# Mutating an antibody Fv against a bacterial DUF5666 domain-containing protein

The target is a bacterial DUF5666 domain-containing protein: MKHLIGMLLLAGTVLSASPSIQAGEEFYGTIEKRPEGKVGTWTIGGREVVVTEKTKLEEDEGPLVVGACVEVEYEGDSVEEIETEKPEKCRKGRNPS

The starting Fv, with its heavy chain (HC) and light chain (LC) each numbered sequentially: VH: QVQLVQSGAEVKKPGSSVKVSCKASGGIDSFMYFSWVRQAPGQGLEWMGWIFLSTEFANYAQKFQGRVIITADESSNTAYMELNSLKSEDTAVYYCAKIKYFTYDSSGGSYLNFLDIWGQGTMVTVSS VL: DIVLTQTPLSLPVSLGDQASISCRSSQSVLDSNGNNLLHWYLQKPGQSPKLLIYKASNRFSGVPDRFSGSGSGTDFTLKISRVEAEDLGVYFCSQSKYDYPWTFGAGTKLELK

Co-folded model of the target and the binder:
């Protein structure tokens, strides 16, 4: 009786392993709203993007102002980087899919 | 220095629409915002909204949401304001103006601050 | 919305007088960096408004030093130390606080007695 239980339960718990963290996901979008400072929830391309102190901000294509086109890059579930982009990227390649 | 030149005066009937243009020239760059502000005769100034030229992203004052459409054409450096379902109380001078913005500190903060350059204004008269 | 209340609405003066115009905000216009997002415009008769003072106390390019702005948070003042004929017109305060619709005061008409 006890020998069957160990095999069954451990196999089931292994199958409940955490879902894989999607690394390297990115999308283009227009900044629609952001906090007064850096840290907080930004709205970019209709998505809520949580920005922390660890998030990199890159302004090579201009300042990170409302209305600017940006690329958002994730590492797992967290935002790794937000970078200004040429406006064409938000008109042509903005579809996240 | 940037200069803003607006389209000419218009006389409209109630229920119609008007579209005012604002052409920018001079030191144009890719990070330009245009604001629309109106002034009824003998009255104060009322902010209507703004547009970011290069992406054409627009923001509207709640009072005008649903009646005003702010657009731009980056290739001609022209902003437009269209006001629909006109009423007699929409009789006003309509101004376009350039927004000056500042970026603050390493936190990436940025603010739209004030209107440094104004167009000459466009009188829109709504009368039956 | 942030309401700006200007006083007085009409300010009769003689040339050479000092003039003082008040703008009170219904809530603070300080940003997180300590900047007062409160600005002053002059509209001369038949003209577009023109910027005079930005961020409470900074004179815009070409504005004479007889104009000065002061105040913080909710209470602001524009002063003209010696009024000249070219200063006549309507003065508007304005606020541009982040995440609020921009608003203007009702204006103060500076006019000859």
């Amino acid at each position: 009786m006890k020998h069957l239980i160990g095999m069954l339960l451990l196999a089931g718990t292994v199958l409940s392993a955490s879902p894989s963290i999607q690394a390297g996901e990115e999308f283009y979008g227009t900044i629609e709203k952001r906090p007064e400072g850096k840290v907080g929830t930004w709205t970019i391309g209709g998505r809520e993007v949580v920005v922390t102190e660890k998030t990199k901000l890159e302004e090579d294509e201009g300042p990170l102002v409302v209305g600017a086109c940006v690329e958002v890059e994730y590492e797992g579930d967290s935002v790794e980087e937000i970078e200004t982009e040429k406006p064409e990227k938000c008109r042509k390649g903005r579809n996240p899919s | 220095q940037v200069q803003l030149v607006q389209s000419g005066a218009e006389v409209k009937k109630p229920g119609s629409s008007v579209k005012v243009s604002c052409k920018a020239s001079g030191g144009i760059d890719s990070f330009m915002y245009f604001s629309w502000v109106r002034q009824a005769p003998g009255q104060g100034l009322e902010w209507m909204g703004w547009i970011f030229l290069s992406t054409e992203f627009a923001n509207y004052a709640q009072k005008f949401q649903g009646r005003v459409i702010i657009t731009a054409d980056e290739s001609s450096n022209t902003a437009y304001m269209e006001l629909n379902s006109l009423k007699s109380e929409d009789t006003a001078v309509y101004y376009c103006a350039k927004i000056k913005y500042f970026t603050y500190d390493s936190s990436g903060g940025s603010y739209l601050n004030f209107l440094d350059i104004w167009g000459q204004g466009t009188m829109v008269t709504v009368s039956s | 919305d942030i309401v700006l209340t200007q006083t007085p609405l009409s300010l009769p003066v003689s040339l050479g007088d000092q003039a003082s115009i008040s703008c009170r905000s219904s809530q603070s216009v300080l940003d997180s960096n300590g900047n007062n997002l409160l600005h002053w415009y002059l509209q001369k008769p038949g003209q577009s408004p023109k910027l005079l003072i930005y961020k409470a106390s900074n004179r815009f390019s070409g504005v004479p030093d007889r104009f000065s702005g002061s105040g913080s948070g909710t209470d602001f003042t524009l002063k003209i130390s010696r009024v000249e004929a070219e200063d006549l017109g309507v003065y508007f305060c304005s606020q541009s606080k982040y995440d609020y619709p921009w608003t203007f005061g009702a204006g103060t008409k500076l006019e000859l007695k």

All structures and outcomes here are computed predictions, with nothing measured in a laboratory.

1. The first design combines HC Y33Q, F57M, S110R and Y111K. On the target, HC Y33 hydrogen-bonds to the V66 backbone and HC Y111 to the E36 backbone, while HC F57 covers T30, E32 and G67, and HC S110 touches V65. On assessment, the design is predicted to underperform the starting Fv, which remains the incumbent. The pose shifts, both tyrosine bonds disappear, and LC Y98 loses target R34. A new backbone bond from HC R110 to target E36 apparently cannot compensate, though no single mutation can be blamed.

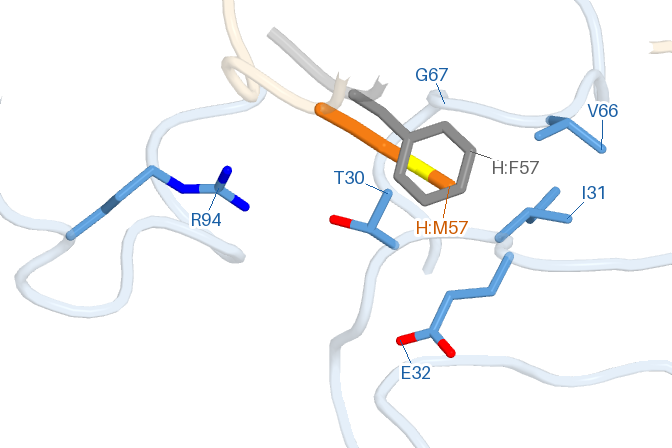
HC F57M near target T30, E32, V66 and G67, with the old side chain gray, the new one orange and target residues blue. In every panel, a dashed line is a polar contact in that particular model; the text counts only contacts that most of the models share.

2. LC S32N replaces a serine whose backbone hydrogen-bonds to target E36. Compared with the incumbent, it is predicted to preserve affinity, and it is not kept. Asparagine retains that bond and adds both packing and another hydrogen bond to E36. The added polar contact may only repay the cost of displacing water.

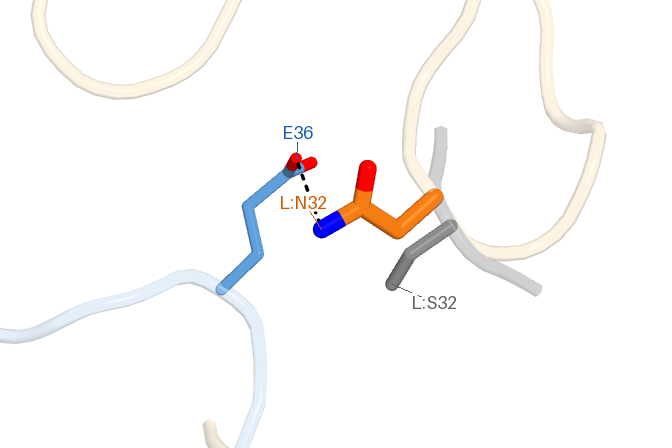
LC S32N beside target E36.

3. LC S32I changes the same serine beside target E36. For this binder, the mutation is predicted to help binding, and the design becomes the incumbent. Isoleucine keeps the backbone bond and rests against E36, although some HC contacts with target V65 and P87 lapse. Its nonpolar side chain probably suits the glutamate's methylene groups better than asparagine does.

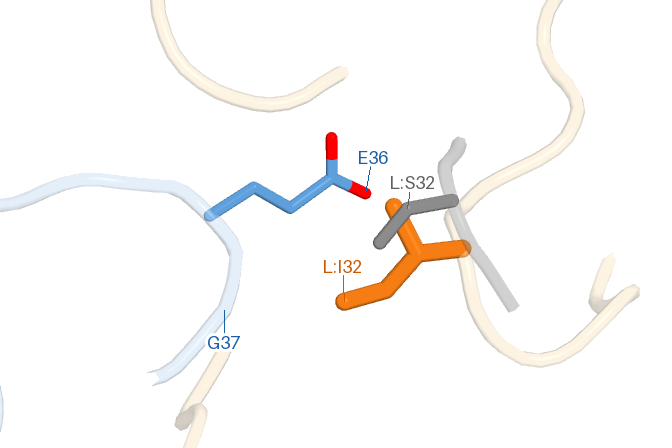
LC S32I beside target E36 and G37.

4. HC F31V, D105T, G108M and Y111F come together. On the target, HC F31 covers G62, P63 and V65, HC D105 grazes E59, and HC G108 and Y111 hydrogen-bond to R34 and E36, respectively. If the binder takes on these mutations, its engagement is expected to be preserved, so the incumbent stays. HC V31 keeps only target P63, and the other new residues make little or no contact. HC T55 regains target P87, perhaps offsetting the losses.

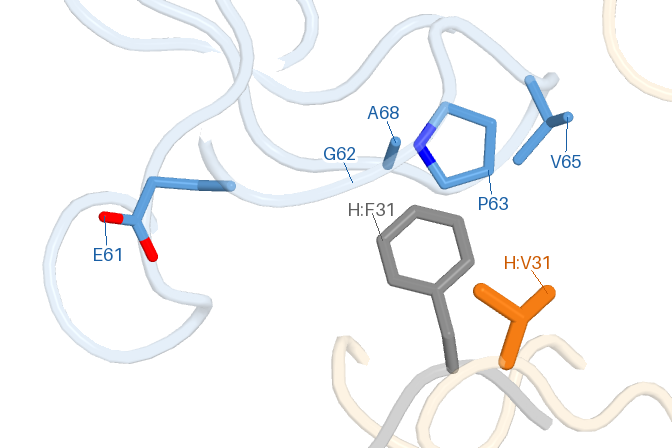
HC F31V near target G62, P63 and V65.

5. This design carries HC W50V, S54I, G108Y and Y111K. Beforehand, HC W50 lies against target V66, HC S54 meets target P87 and R91, and HC G108 and Y111 bond to target R34 and E36. The resulting binder is predicted to fall far short of the incumbent. It cannot be placed reliably on the target, so contacts offer no explanation. Losing the broad tryptophan surface or crowding CDR-H3 could each contribute.

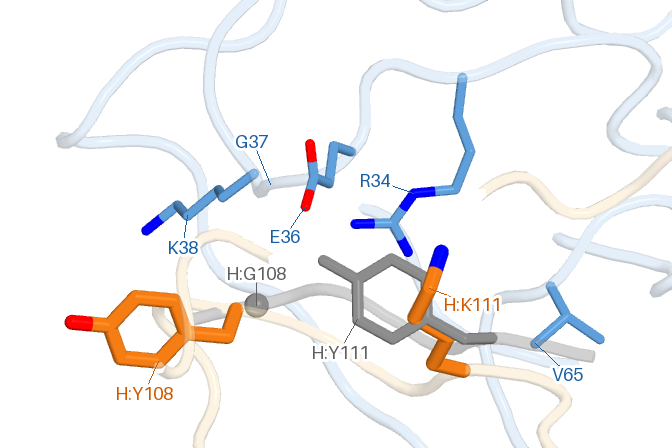
HC G108Y and Y111K with target R34, E36, G37, K38 and V65.

6. HC T55I replaces a threonine that hydrogen-bonds to the backbone of target G67. The mutation appears detrimental to predicted binding and is dropped. Isoleucine touches target P87, and HC S110 and L112 gain contacts with target E59 and V65, but the G67 bond is gone. Both side chains are beta-branched, so the missing hydroxyl or the extra bulk is the likely cause.

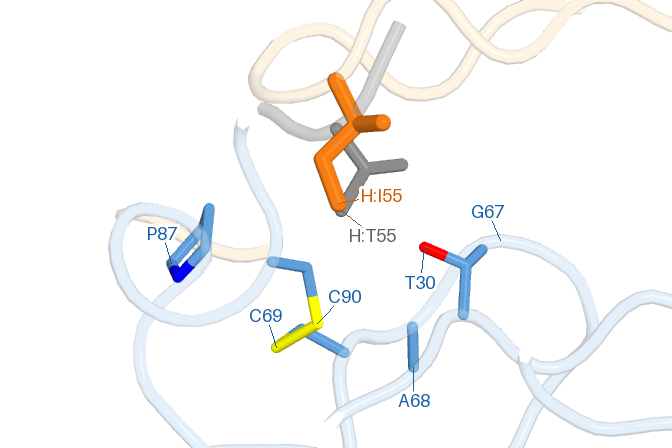
HC T55I near target G67, A68 and P87.

7. HC F31L and G108A accompany LC Y98M and D99E. HC F31 covers target G62, P63 and V65, and both HC G108 and LC Y98 bond to target R34. LC Y98 also lines target R34 to E36, while LC D99 grazes target K33. Once assessed, the design trails the incumbent in predicted binding. Both R34 bonds vanish, HC L31 reaches only target P63, and LC E99 approaches target E36. Lost contacts and charge repulsion may together outweigh a new salt bridge from LC K97 to that glutamate.

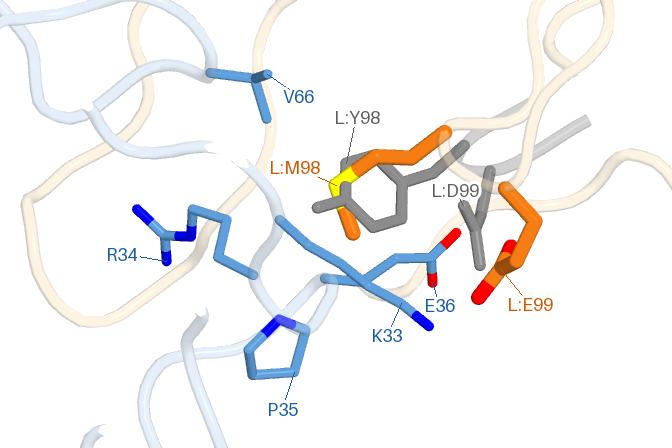
LC Y98M and D99E near target K33, R34, P35 and E36.

8. HC F31Y adds a hydroxyl to the CDR-H1 ring lying on target G62, P63 and V65. Relative to the incumbent, it is predicted to enhance affinity, and it is carried forward. Tyrosine keeps those contacts, reaches target A68 and hydrogen-bonds to the P63 backbone. The gain plausibly comes from adding a polar anchor without sacrificing aromatic packing.

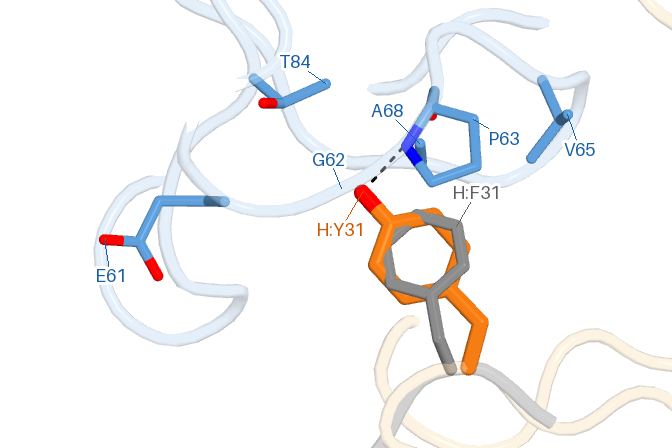
HC F31Y with target G62, P63, V65 and A68.

9. LC K97Y changes a CDR-L3 lysine that has no lasting contact with the target. For this binder, the mutation is modelled as binding-neutral and is not adopted. Tyrosine only brushes target E36. Nearby, LC D99 forms a salt bridge with target K33 while acidic LC D31 approaches target E36, changes that may cancel.

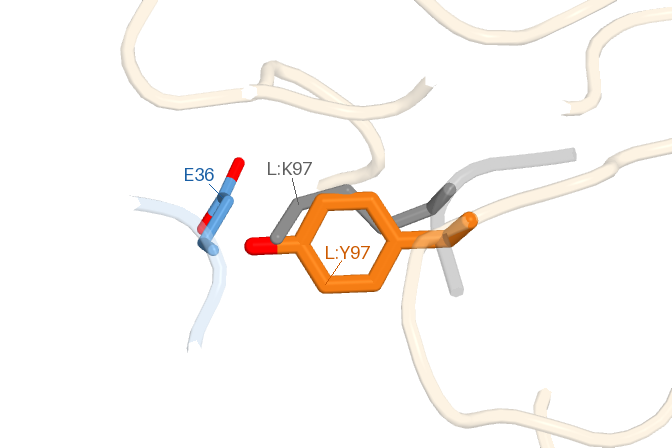
LC K97Y near target E36.

10. LC D31L removes an aspartate that lightly touches target E36. If the binder takes on this mutation, its engagement is expected to be impaired, and the incumbent stands. Leucine sits against E36 and removes a possible charge repulsion, so the contacts do not explain the loss. The aspartate might help to shape CDR-L1.

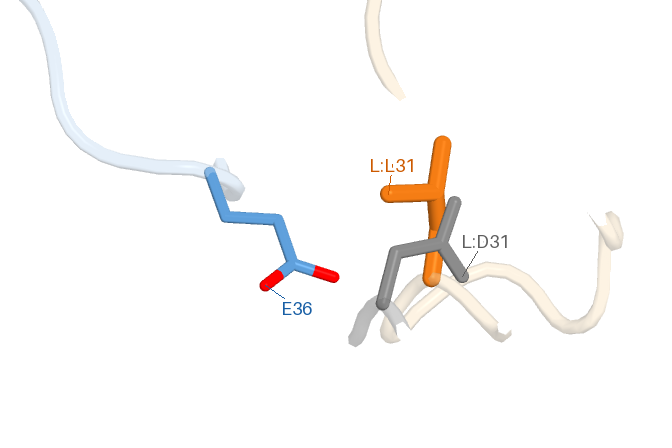
LC D31L beside target E36.

11. HC Y31S shrinks the tyrosine that covers target G62, P63, V65 and A68 and bonds to the P63 backbone. The binder carrying it is predicted to underperform the incumbent. Serine makes only glancing contact with P63. A hydroxyl is presumably of little use here without a ring to extend its reach and supply packing.

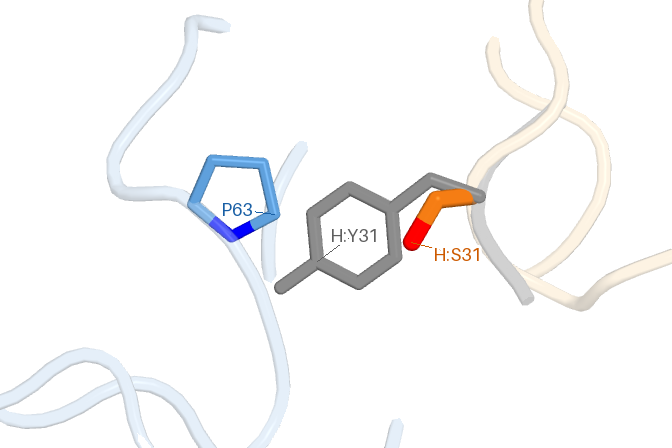
HC Y31S near target P63, with the old binder laid onto the new pose.

12. HC Y31T, T55Y and Y101M join LC D31T. HC Y31 and Y101 both contact target P63, HC T55 bonds to target G67, and LC D31 skims target E36. The combination appears severely detrimental to predicted binding and is discarded. No dependable pose emerges. Other substitutions at HC 31, HC 55 and LC 31 are unfavorable singly, so several penalties may be accumulating.

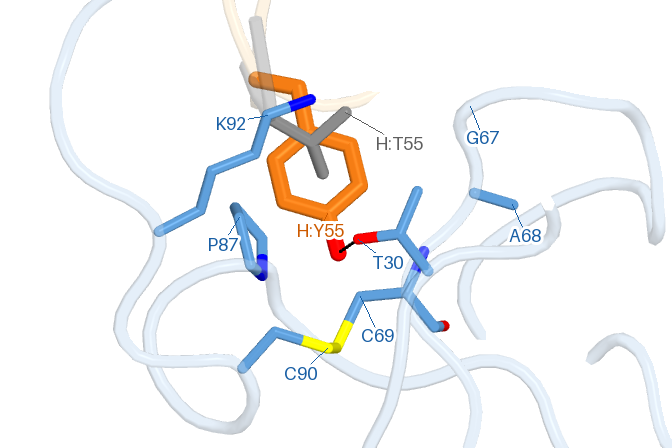
HC T55Y with target T30, G67, A68 and P87.

13. HC F57I replaces the CDR-H2 ring spanning target T30, E32, V66 and G67. Assessed against the incumbent, the design is predicted to bind less well. Of those partners isoleucine retains only G67, while LC I32 picks up target G37. A short, branched side chain probably cannot cover a patch this wide.

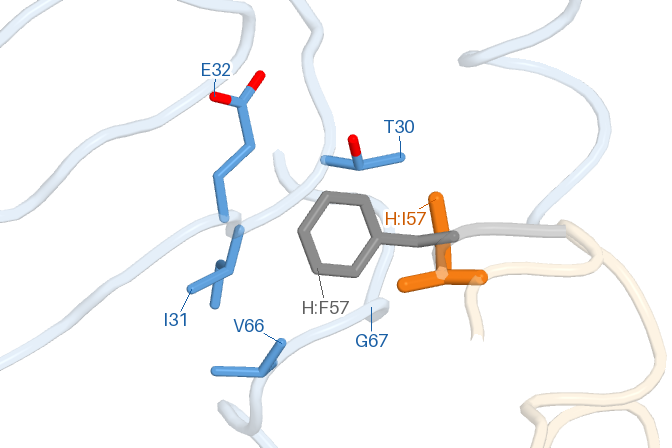
HC F57I with target T30, E32, V66 and G67.

14. HC G109E alters a CDR-H3 glycine in faint contact with target R34 and E36. Compared with the incumbent, it is predicted to reduce affinity. Glutamate merely grazes target G37, so direct contacts say little. The loop may need glycine's flexibility, or an added negative charge may be unwelcome near E36.

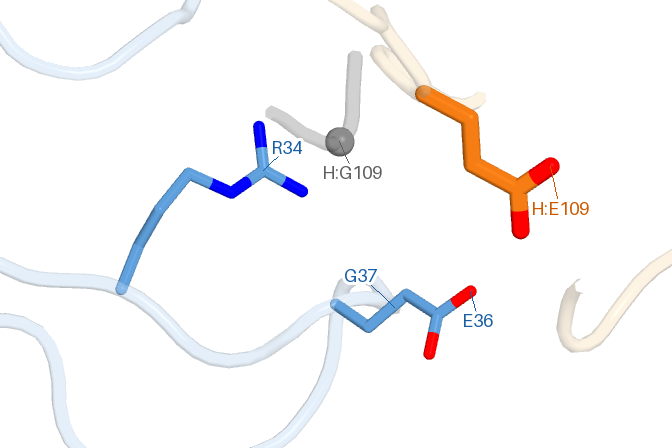
HC G109E near target R34, E36 and G37.

15. HC T103K lengthens a residue that rests on target P63. For this binder, the mutation is predicted to hinder binding and is set aside. Lysine leaves P63, lies along target E59 and G62, and bonds to the E59 backbone without forming a salt bridge. Confining a flexible, charged side chain may cost more than these contacts return.

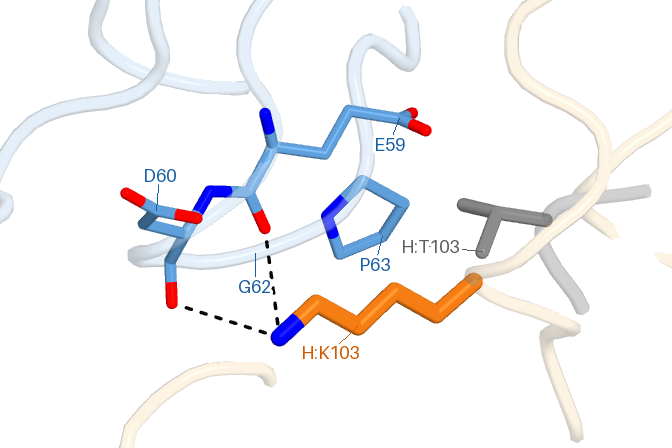
HC T103K near target E59, G62 and P63, with the old binder laid onto the new pose.

16. HC S30D, F52L, S107G and F114Y are introduced together. HC F52 lies on target G67 and A68, HC S107 brushes target K38 and L57, and HC S30 and F114 have no stable target partner. If the binder takes on this set, its engagement is expected to be enhanced, making it the new incumbent. The backbones of HC G107 and G109 now bond to target R34 and E36, respectively, and HC Y111 bonds to target E59. HC D30 meets target P87 but sits near the like charge of target E61, HC L52 keeps only target G67, and HC Y114 remains without a partner. A better-seated CDR-H3 may explain the gain, but no mutation can be credited individually.

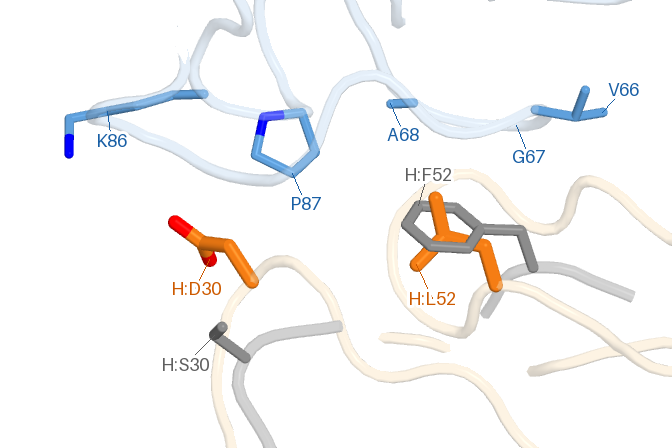
HC F52L and S30D with target G67, A68, K86 and P87.

17. LC Y98F removes the hydroxyl from a tyrosine that bonds to the target R34 backbone and lies against target P35 and E36. The binder carrying it is predicted to match the incumbent, which is retained. Phenylalanine loses the bond but contacts R34, P35 and E36, suggesting that ring packing is enough here.

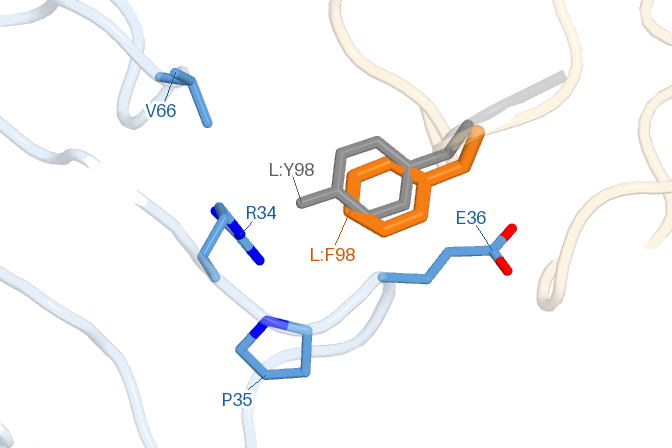
LC Y98F beside target R34, P35 and E36.

18. HC G108N adds a side chain to a glycine that skims target R34, E36, G37 and K38. The mutation appears inconsequential for predicted binding and is not kept. Asparagine rests on G37 and bonds to the K38 backbone. As with LC S32N, the new bond may simply replace one made with water.

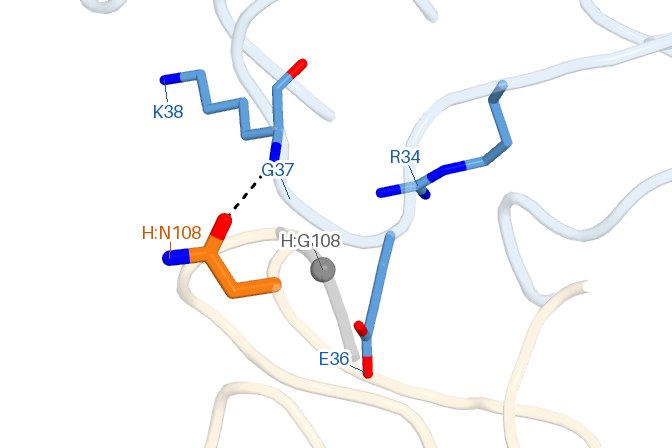
HC G108N near target R34, E36, G37 and K38.

The best overall is design 16, which carries LC S32I and HC S30D, F31Y, F52L, S107G and F114Y. Its interface is modelled with confidence, and it is predicted to bind far better than the starting Fv.

Its sequence is: VH: QVQLVQSGAEVKKPGSSVKVSCKASGGIDDYMYFSWVRQAPGQGLEWMGWILLSTEFANYAQKFQGRVIITADESSNTAYMELNSLKSEDTAVYYCAKIKYFTYDSGGGSYLNYLDIWGQGTMVTVSS VL: DIVLTQTPLSLPVSLGDQASISCRSSQSVLDINGNNLLHWYLQKPGQSPKLLIYKASNRFSGVPDRFSGSGSGTDFTLKISRVEAEDLGVYFCSQSKYDYPWTFGAGTKLELK

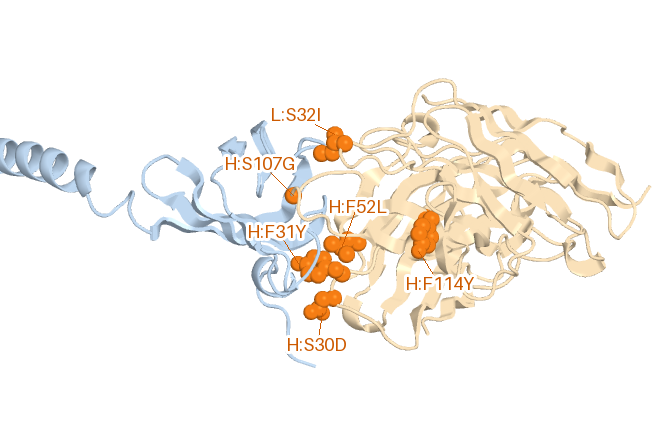
The final complex, with the target pale blue, the binder pale orange and side chains that differ from the start as orange spheres.

Against this target, the predictions favor a binder that covers the stretch from target E59 to A68 with aromatic and nonpolar groups while bonding to exposed backbone. Tyrosine is the preferred residue tried at HC 31, and in the final complex it covers target P63 and bonds to the backbones of target C69 and E85. HC 57 favors a broad ring, and HC 55 and HC 103 favor compact threonines. HC Y33, W50, Y101, Y111 and L112 complete this surface, although none is tested alone.

Along the target loop from R34 to K38, the predictions favor isoleucine at LC 32, accept either tyrosine or phenylalanine at LC 98, and support a glycine-rich CDR-H3 that bonds through its backbone at HC 107 and HC 109. They disfavor serine at HC 31, isoleucine at HC 55 or HC 57, lysine at HC 103, glutamate at HC 109 and leucine at LC 31. Extra hydrogen bonds from asparagine to this loop bring no predicted gain, so a new contact is not by itself a reason to keep a mutation.